The target is the copper chaperone CopZ from Mucilaginibacter.

Target sequence: MNTQVEIFKTDVVQECEAATLIRLLSQHLPHCRINFDLEDCDRILRIESAQQAINLPQVIHIMNRQGYACTLLT

Starting antibody Fv, numbered sequentially along each chain: VH: EVQLQQSGTVLARPGASVKMSCEASGYTSTNYWMHWLKKRPGQGLEWIGTIYLRNGVTSYNQRFKGKAKLTAVTSTSTAYMELSSLTNEDSAVYYCTRNGVERRDGLIFAYWGQGTTLTVSS VL: DIQMTQTTSSLSASLGDRVTISCRASQDVKGDVTWYQQKPDGTVKLLIYYADKLQSGVPSRFSGSGSGTDYSLTISNLEQEDVANYFCQQILNLPLTFGGGTKLEIK

This is the structural model for those sequences.
Amino acid sequence: MNTQVEIFKTDVVQECEAATLIRLLSQHLPHCRINFDLEDCDRILRIESAQQAINLPQVIHIMNRQGYACTLLT
Amino acid sequence: EVQLQQSGTVLARPGASVKMSCEASGYTSTNYWMHWLKKRPGQGLEWIGTIYLRNGVTSYNQRFKGKAKLTAVTSTSTAYMELSSLTNEDSAVYYCTRNGVERRDGLIFAYWGQGTTLTVSS
Amino acid sequence: DIQMTQTTSSLSASLGDRVTISCRASQDVKGDVTWYQQKPDGTVKLLIYYADKLQSGVPSRFSGSGSGTDYSLTISNLEQEDVANYFCQQILNLPLTFGGGTKLEIK
């Protein structure tokens, strides 16, 4: 019962962009809860997994491929 | 200029464990992923896994879970790979590699170590 | 796992030639293909990323192309220093996977 939560700094600005990224990330991370906190100054991407390890390099790759900065904060 | 210096050739017996190193120099940031690769003659490179230098978080190729253990010492910018329960199939050249300073995508390998040769023989 | 296949294991060409090295993925990799050069002394250089983007400092005679499952590295105006092993990599999915390489020799 090991919940893993990972937090990333991003430069995502708009909610529609965040929604698109959530759909794309979910295709690669189907067992994770994914959300953004765009009110935070770091425009946070948060990924939570209940049992499986999160493929952190793949998350960063997907974000960078879509044109967004993504830095692991944890 | 970033340089990756790997530890020297290792001779080992079956069943032993070995630990090899990859020291980064020429750049002080630890916000990068160090990857490890295996190369056997006549075969393509195999990705073993990766470690984030700043905090030691790892991601492994399933084929190498239990075989390889990745660690890092952030203060010396050094990544380590331990291979356990060695067999002849572990005889290979092992590379460390990382992304470029100008390229944040950690899966694009701009800097490579020179390789460490491991020979496992009875 | 996504398999990357380079069916040509070695290739001979003359100075000044244009050569094309192929790489095929077992599924659509959406342009997430990287090309590397490994010289005979063992040193490895990044040439091309995202299928067609030239890495800084790499001569413009190198280019990449392709989409879907089929990707190519082209070397125009071949020079002696281009004697090397060339291999592709997909970076779409983990585990990362590599082609077997194509050794380029000068006649």
């Amino acid at each position: 019962m090991n919940t893993q939560v990972e937090i990333f700094k991003t430069d995502v600005v708009q909610e529609c962009e965040a929604a698109t990224l959530i759909r794309l990330l979910s295709q690669h991370l189907p067992h994770c809860r994914i959300n953004f906190d765009l009110e935070d100054c770091d425009r946070i991407l948060r990924i939570e997994s209940a049992q499986q390890a999160i493929n952190l390099p793949q998350v960063i790759h997907i974000m960078n491929r879509q044109g967004y900065a993504c830095t692991l904060l944890t | 200029e970033v340089q990756l210096q790997q530890s020297g050739t290792v001779l080992a017996r079956p069943g032993a464990s070995v630990k090899m190193s990859c020291e980064a120099s020429g750049y002080t940031s630890t916000n990068y992923w160090m990857h490890w690769l295996k190369k056997r003659p006549g075969q393509g490179l195999e990705w073993i896994g990766t470690i984030y230098l700043r905090n030691g978080v790892t991601s492994y190729n399933q084929r190498f879970k239990g075989k390889a253990k990745l660690t890092a010492v952030t203060s010396t910018s050094t990544a380590y790979m331990e291979l356990s329960s060695l067999t002849n199939e572990d005889s290979a050249v092992y590379y460390c590699t990382r992304n470029g300073v100008e390229r944040r995508d950690g899966l694009i390998f701009a800097y490579w170590g020179q390789g460490t040769t491991l020979t496992v023989s009875s | 796992d996504i398999q990357m296949t380079q069916t040509t294991s070695s290739l001979s060409a003359s100075l000044g030639d244009r050569v094309t090295i192929s790489c095929r993925a077992s599924q659509d990799v959406k342009g997430d293909v990287t090309w590397y050069q490994q010289k005979p002394d063992g040193t490895v250089k990044l040439l091309i990323y995202y299928a067609d983007k030239l890495q800084s400092g790499v001569p413009s005679r190198f280019s990449g192309s392709g989409s879907g499952t089929d990707y190519s590295l082209t070397i125009s105006n071949l020079e002696q220093e281009d004697v090397a092993n060339y291999f592709c990599q997909q970076i779409l999915n983990l585990p990362l996977t590599f082609g077997g390489g194509t050794k380029l020799e000068i006649k």

All structures and effects on binding described here come from computation, and none was measured in an experiment.

Is the variant with heavy-chain R104P and light-chain L92Y going to bind the target worse?

Result: No, it is predicted to bind better. In CDR-L3, L92 only grazes target Q58 and H61, whereas Y92 packs against target H28 and makes a backbone hydrogen bond to Q58. In CDR-H3, proline stays as marginal to target I60 and N64 as arginine was. The new aromatic contact is a plausible cause, though neither swap is tested alone. Both carry forward.

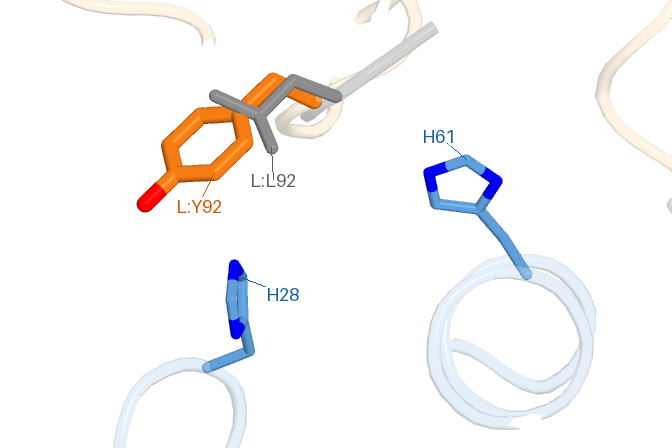
Light-chain L92Y near target H28 and H61, with the old side chain gray, the new one orange and target residues blue. Only one of the repeated predictions is pictured each time, with dashes for its possible hydrogen bonds; the description keeps to bonds found in a majority of the models.

Heavy-chain T50E and D105N with light-chain D32I and I91L: good idea or bad idea for binding?

Result: Bad idea; predicted binding drops sharply, and the model cannot place the antibody reliably. Before the swaps, D105, D32 and the I91 backbone all hydrogen-bond to target H61, and D32 forms a salt bridge with target R65. T50 only brushes target P57. Isoleucine cannot supply D32's polar bonds, a likely cost, but any of the swaps could contribute.

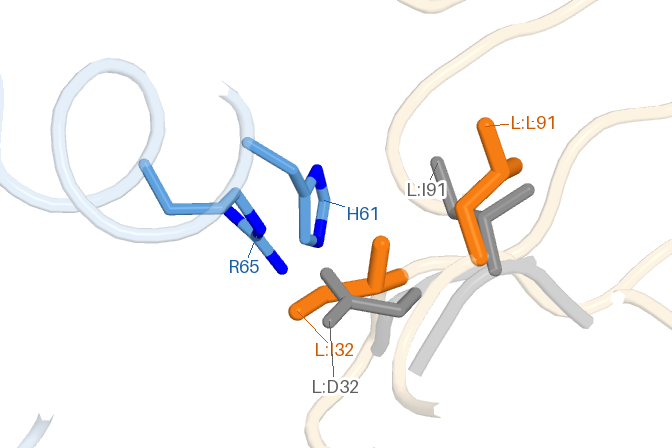
Light-chain D32I and I91L, laid onto the earlier design's pose, with target H61 and R65.

Assuming the light-chain Y92F variant were built, would it beat the best design so far?

Result: Probably not; they are predicted to be even. Phenylalanine keeps the packing on target H28, although the backbone hydrogen bond to target Q58 disappears. This suggests that the ring matters more here than the hydroxyl. Y92 stays.

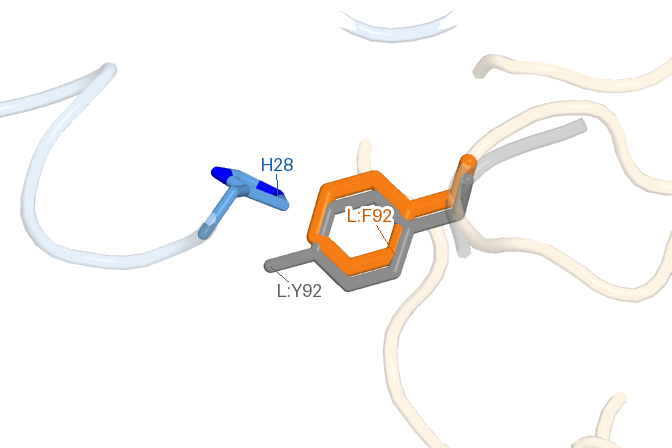
Light-chain Y92F beside target H28.

Will heavy-chain R54K with light-chain I91D, Y92L and N93D weaken binding?

Result: Yes, the prediction is worse. In CDR-H2, R54 hydrogen-bonds to the backbone of target L72, while the shorter lysine finds no lasting partner. L92 keeps the backbone bond to target Q58 but gives up target H28. D91 and D93 preserve the contacts with target H61 and Q58, and heavy-chain N31 gains packing on target T71. The losses at 54 and 92 may explain the decline, and the swaps are dropped.

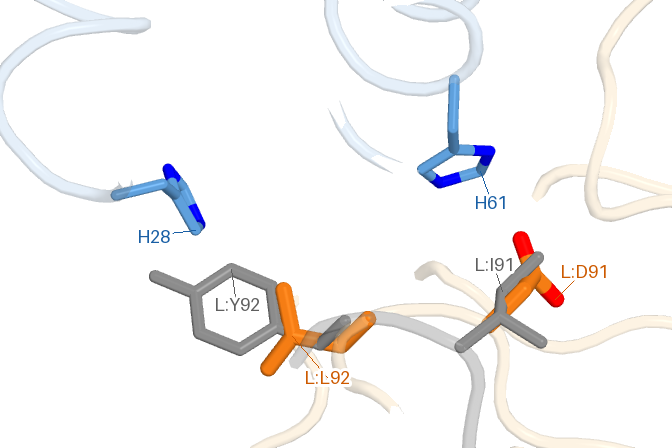
Light-chain I91D and Y92L with target H28 and H61.

Is light-chain Y50F a good idea or a bad one for binding?

Result: A bad one; computed binding falls. This CDR-L2 position packs on target R65 with either ring, and the only chemical difference is the hydroxyl. Elsewhere, heavy-chain R54 loses its bond to the target L72 backbone. The hydroxyl may help settle the pose, but the local contacts do not show how.

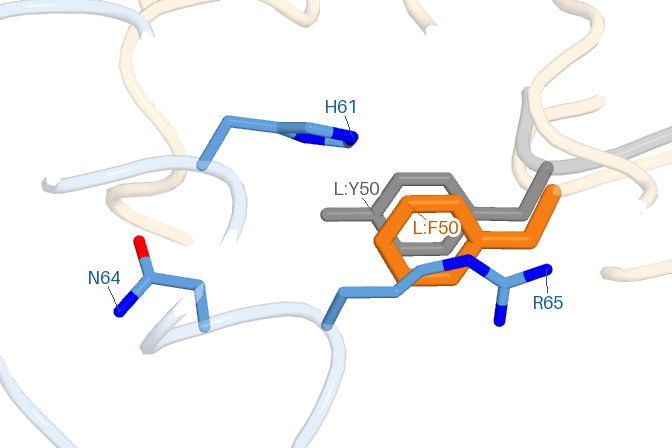
Light-chain Y50F with target H61, N64 and R65.

If light-chain Y50S and L94I were made together, would they outdo the best design so far?

Result: Probably not; the variant is predicted to fall far short. Serine is too small to keep tyrosine's hold on target R65, while I94 in CDR-L3 packs on target N55 as leucine did. Light-chain D32 picks up packing on R65, but light-chain I91 loses its backbone bond to target H61. The missing ring is the likelier cause.

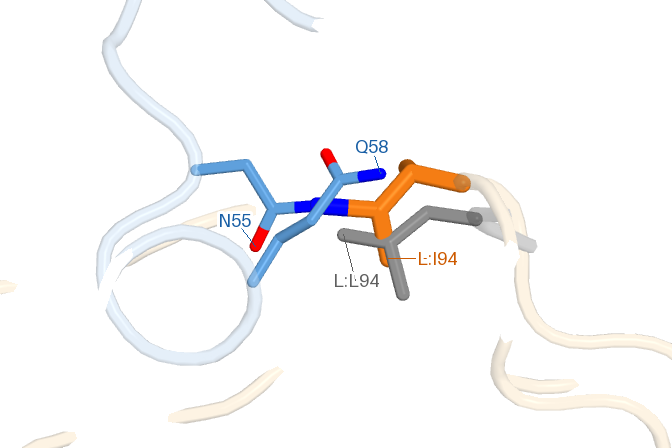
Light-chain L94I beside target N55 and Q58.

Is the light-chain Y50N variant going to bind worse?

Result: Yes, far worse in the model. Asparagine still packs on target R65, yet the light-chain I91 backbone bond to target H61 is again lost. Touching R65 is apparently not enough. A broad aromatic face can lie against arginine's flat, charged end in a way that a small amide cannot, and Y50 stays.

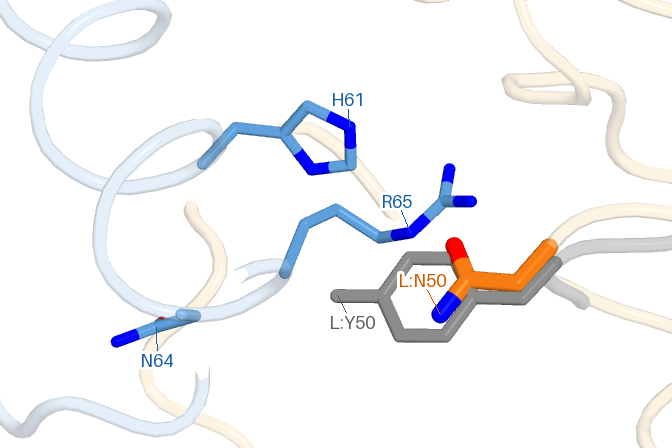
Light-chain Y50N with target H61, N64 and R65.

What about heavy-chain V57L and L107W with light-chain D32N and L94I: good idea or bad?

Result: Bad idea; predicted binding plunges, and no trustworthy pose emerges. In the best design so far, V57 packs on target L56, L107 on target P57 and H61, and L94 on target N55. Tryptophan may crowd the space at 107, and neutral N32 cannot form the salt bridge with target R65. These effects cannot be separated here.

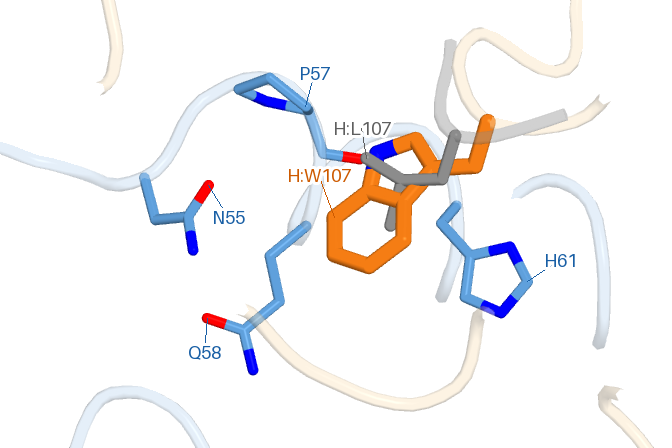
Heavy-chain L107W with target N55, P57, Q58 and H61.

Would the heavy-chain T50M variant, once built, beat the best design so far?

Result: Probably not; it is expected to fall short. Methionine in CDR-H2 packs on target P57, which threonine hardly reaches. However, heavy-chain W33 loses target I60, and heavy-chain R54 and N55 lose their bonds to the backbone of target L72 and T74. The longer side chain may gain its contact by nudging its neighbours off theirs, so T50 stays.

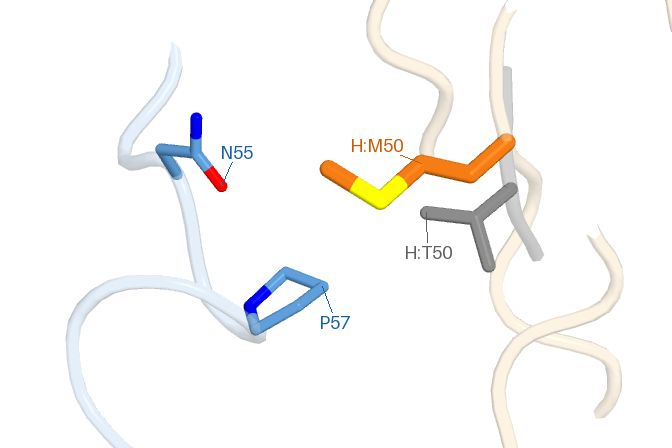
Heavy-chain T50M near target N55 and P57.

Are heavy-chain P104K and L107D going to make binding worse?

Result: Yes, much worse by prediction, with no dependable pose. P104 lies only loosely against target I60 and N64, but L107 packs on target P57 and H61. Putting a charge in place of that hydrophobic contact is probably costly, and losing proline may also loosen CDR-H3. Neither swap is kept.

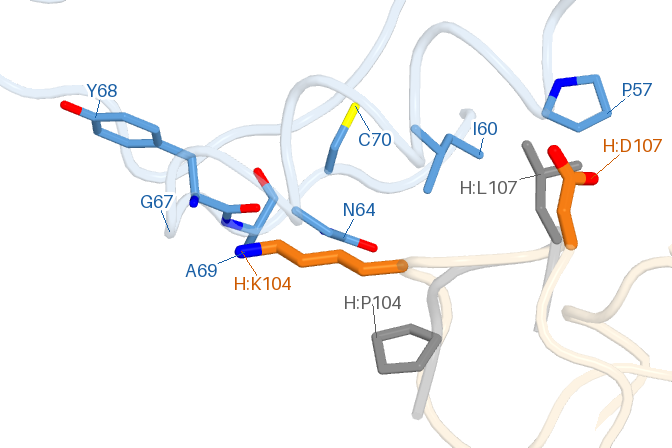
Heavy-chain L107D and P104K, laid onto the earlier design's pose, with target P57, I60, N64 and G67 through C70.

And light-chain L94F: good idea or bad idea?

Result: Good idea; predicted affinity rises. Leucine packs on target N55, and phenylalanine extends that contact to target P57 and Q58. The wider ring seems to cover the start of this target helix better. The gain comes even though heavy-chain N55 loses its bond to target T74, and heavy-chain V57 and L107 lose packing on target L56 and P57, respectively. F94 joins the best design so far.

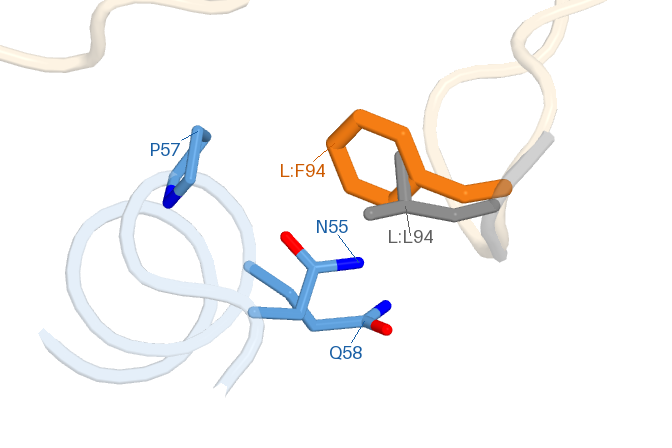
Light-chain L94F with target N55, P57 and Q58.

Assuming heavy-chain W33M, T50F and R54F were combined with light-chain Y50W, would that beat the best design so far?

Result: Probably not; the model puts them about level. In CDR-H1, M33 keeps target L56 and P57 but loses I60. Heavy-chain F50 gains packing on target N55 and P57, F54 packs on target T74, and light-chain W50 covers target N64 as well as R65.

Elsewhere, heavy-chain N31 gains target L72 and T74, and heavy-chain H35 reaches P57, while light-chain G31, Y92 and F94 lose contact with target R65, H28 and P57, respectively. Gains and losses appear to cancel, and nothing carries forward.

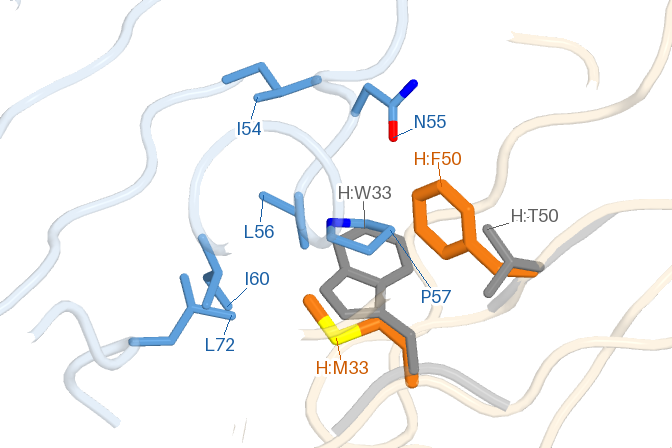
Heavy-chain W33M and T50F, with the old binder laid onto the new pose, beside target I54, N55, L56, P57, I60 and L72.

Is the variant with heavy-chain V57I and D105G and light-chain G31D and I91T going to bind worse?

Result: No, computed binding improves. I57 packs on target L56, which valine was only skimming. T91 keeps the packing on target H61 and hydrogen-bonds to it through the side chain instead of the backbone. In CDR-L1, D31 loses glycine's backbone bond to target R65.

G105 gives up aspartate's contacts with H61 and most of its hold on target N64, but the backbones of heavy-chain G106 and L107 now bond to N64 and H61, respectively. Heavy-chain N31 also gains target T71. Glycine may let CDR-H3 settle against the helix, though no swap can be credited alone. All four carry forward.

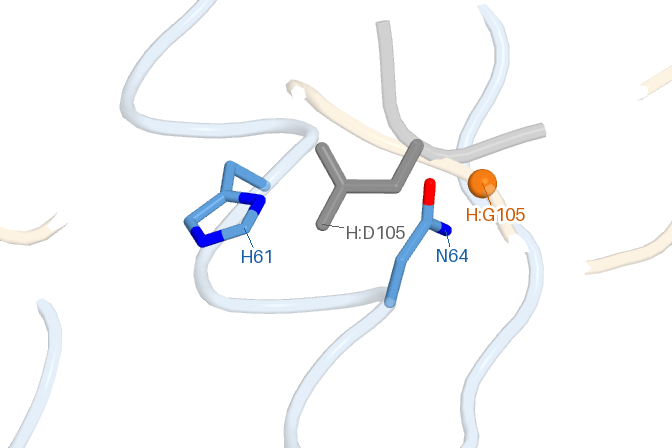
Heavy-chain D105G with target H61 and N64.

Light-chain K30Y with Y50E: good or bad for binding?

Result: Bad; modelled binding drops steeply. Y30 retains the backbone bond to target R65, and E50 both packs on R65 and adds a salt bridge. Light-chain D32 and T91 gain contacts too, but heavy-chain L107 loses its backbone bond to target H61, and heavy-chain I108 loses its packing there. A charge pair seems a poor substitute for the ring at 50, although K30Y may share the blame.

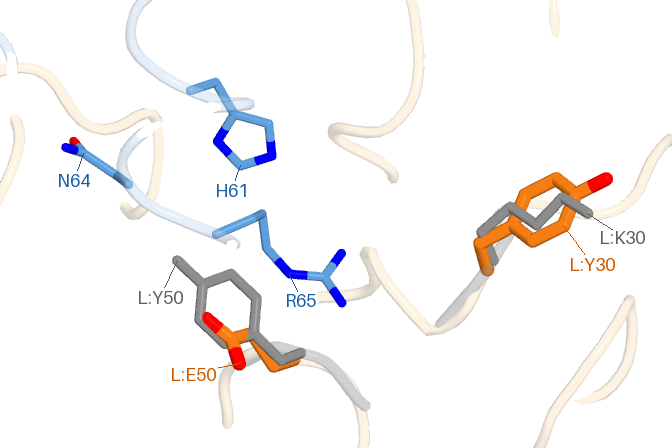
Light-chain Y50E and K30Y with target H61, N64 and R65.

Would a variant with heavy-chain W33F, Y52D and R54E and light-chain Y92F surpass the best design so far?

Result: Probably not; it is predicted to trail far behind, and its pose is too uncertain to read. Beforehand, W33 covers target L56, P57 and I60, Y52 packs on target L72, and R54 bonds to the backbone of L72 and T74. A smaller ring and two acids probably suit this hydrophobic patch and its backbone carbonyls poorly. Y92F, at the target H28 contact, was neutral earlier, which points toward the heavy-chain swaps.

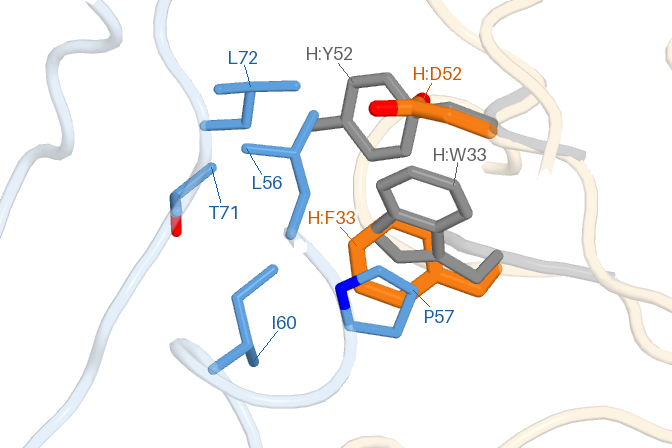
Heavy-chain W33F and Y52D, laid onto the earlier design's pose, with target L56, P57, I60, T71 and L72.

Will light-chain D31E and N93Y make the antibody bind worse?

Result: No, about equally in the prediction. Either acid at 31 only grazes target R65. Y93 loses asparagine's hydrogen bond to target Q58, and light-chain Y92 loses its backbone bonds to target H28 and Q58, while light-chain D32 gains packing on R65. Those bonds may be dispensable, or their loss may be offset. The swaps are not kept.

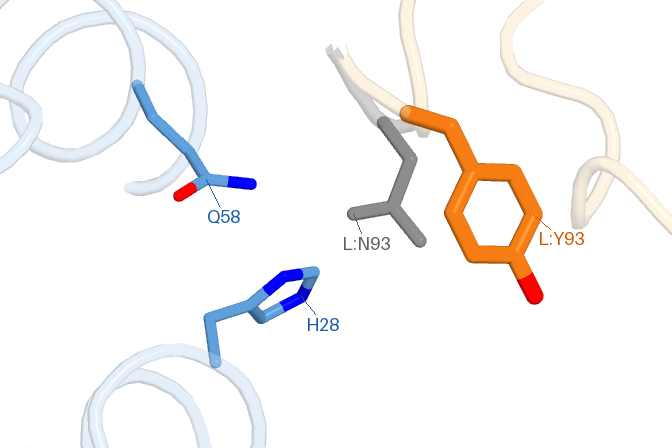
Light-chain N93Y with target H28 and Q58.

The best design overall comes from the thirteenth trial and carries heavy-chain V57I, R104P and D105G with light-chain G31D, I91T, L92Y and L94F. It has a confidently modelled interface and is predicted to bind far better than the start.

Final sequence: VH: EVQLQQSGTVLARPGASVKMSCEASGYTSTNYWMHWLKKRPGQGLEWIGTIYLRNGITSYNQRFKGKAKLTAVTSTSTAYMELSSLTNEDSAVYYCTRNGVERPGGLIFAYWGQGTTLTVSS VL: DIQMTQTTSSLSASLGDRVTISCRASQDVKDDVTWYQQKPDGTVKLLIYYADKLQSGVPSRFSGSGSGTDYSLTISNLEQEDVANYFCQQTYNFPLTFGGGTKLEIK

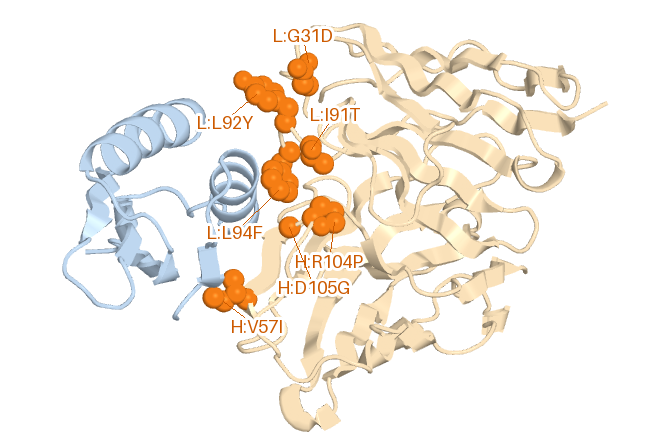
The whole final complex, with the target pale blue, the binder pale orange and side chains that differ from the start as orange spheres.

What does this target want from a binder?

The predictions favor a close fit around target H61, N64 and R65. Light-chain D32 and T91 provide polar partners, heavy-chain L107 and I108 supply hydrophobic packing, and the CDR-H3 backbone adds hydrogen bonds. Against R65, light-chain 50 does best with a large aromatic bearing a polar group: tyrosine, or perhaps tryptophan, tried only alongside other swaps.

They also favor rings at light-chain 92, against target H28, and at light-chain 94, against target N55 and Q58. Heavy-chain W33, Y52 and I57 cover the hydrophobic patch of target L56, P57, I60 and L72, with heavy-chain R54 and N55 bonding to the nearby backbone.

The predictions argue against phenylalanine or smaller side chains at light-chain 50 and against methionine alone at heavy-chain 50. Less certainly, since these swaps came in groups, they discourage removing the charge of light-chain D32, putting charge or bulk at heavy-chain 107, and placing acids at heavy-chain 52 and 54. A new contact tends to be favored only when it outweighs what it displaces elsewhere.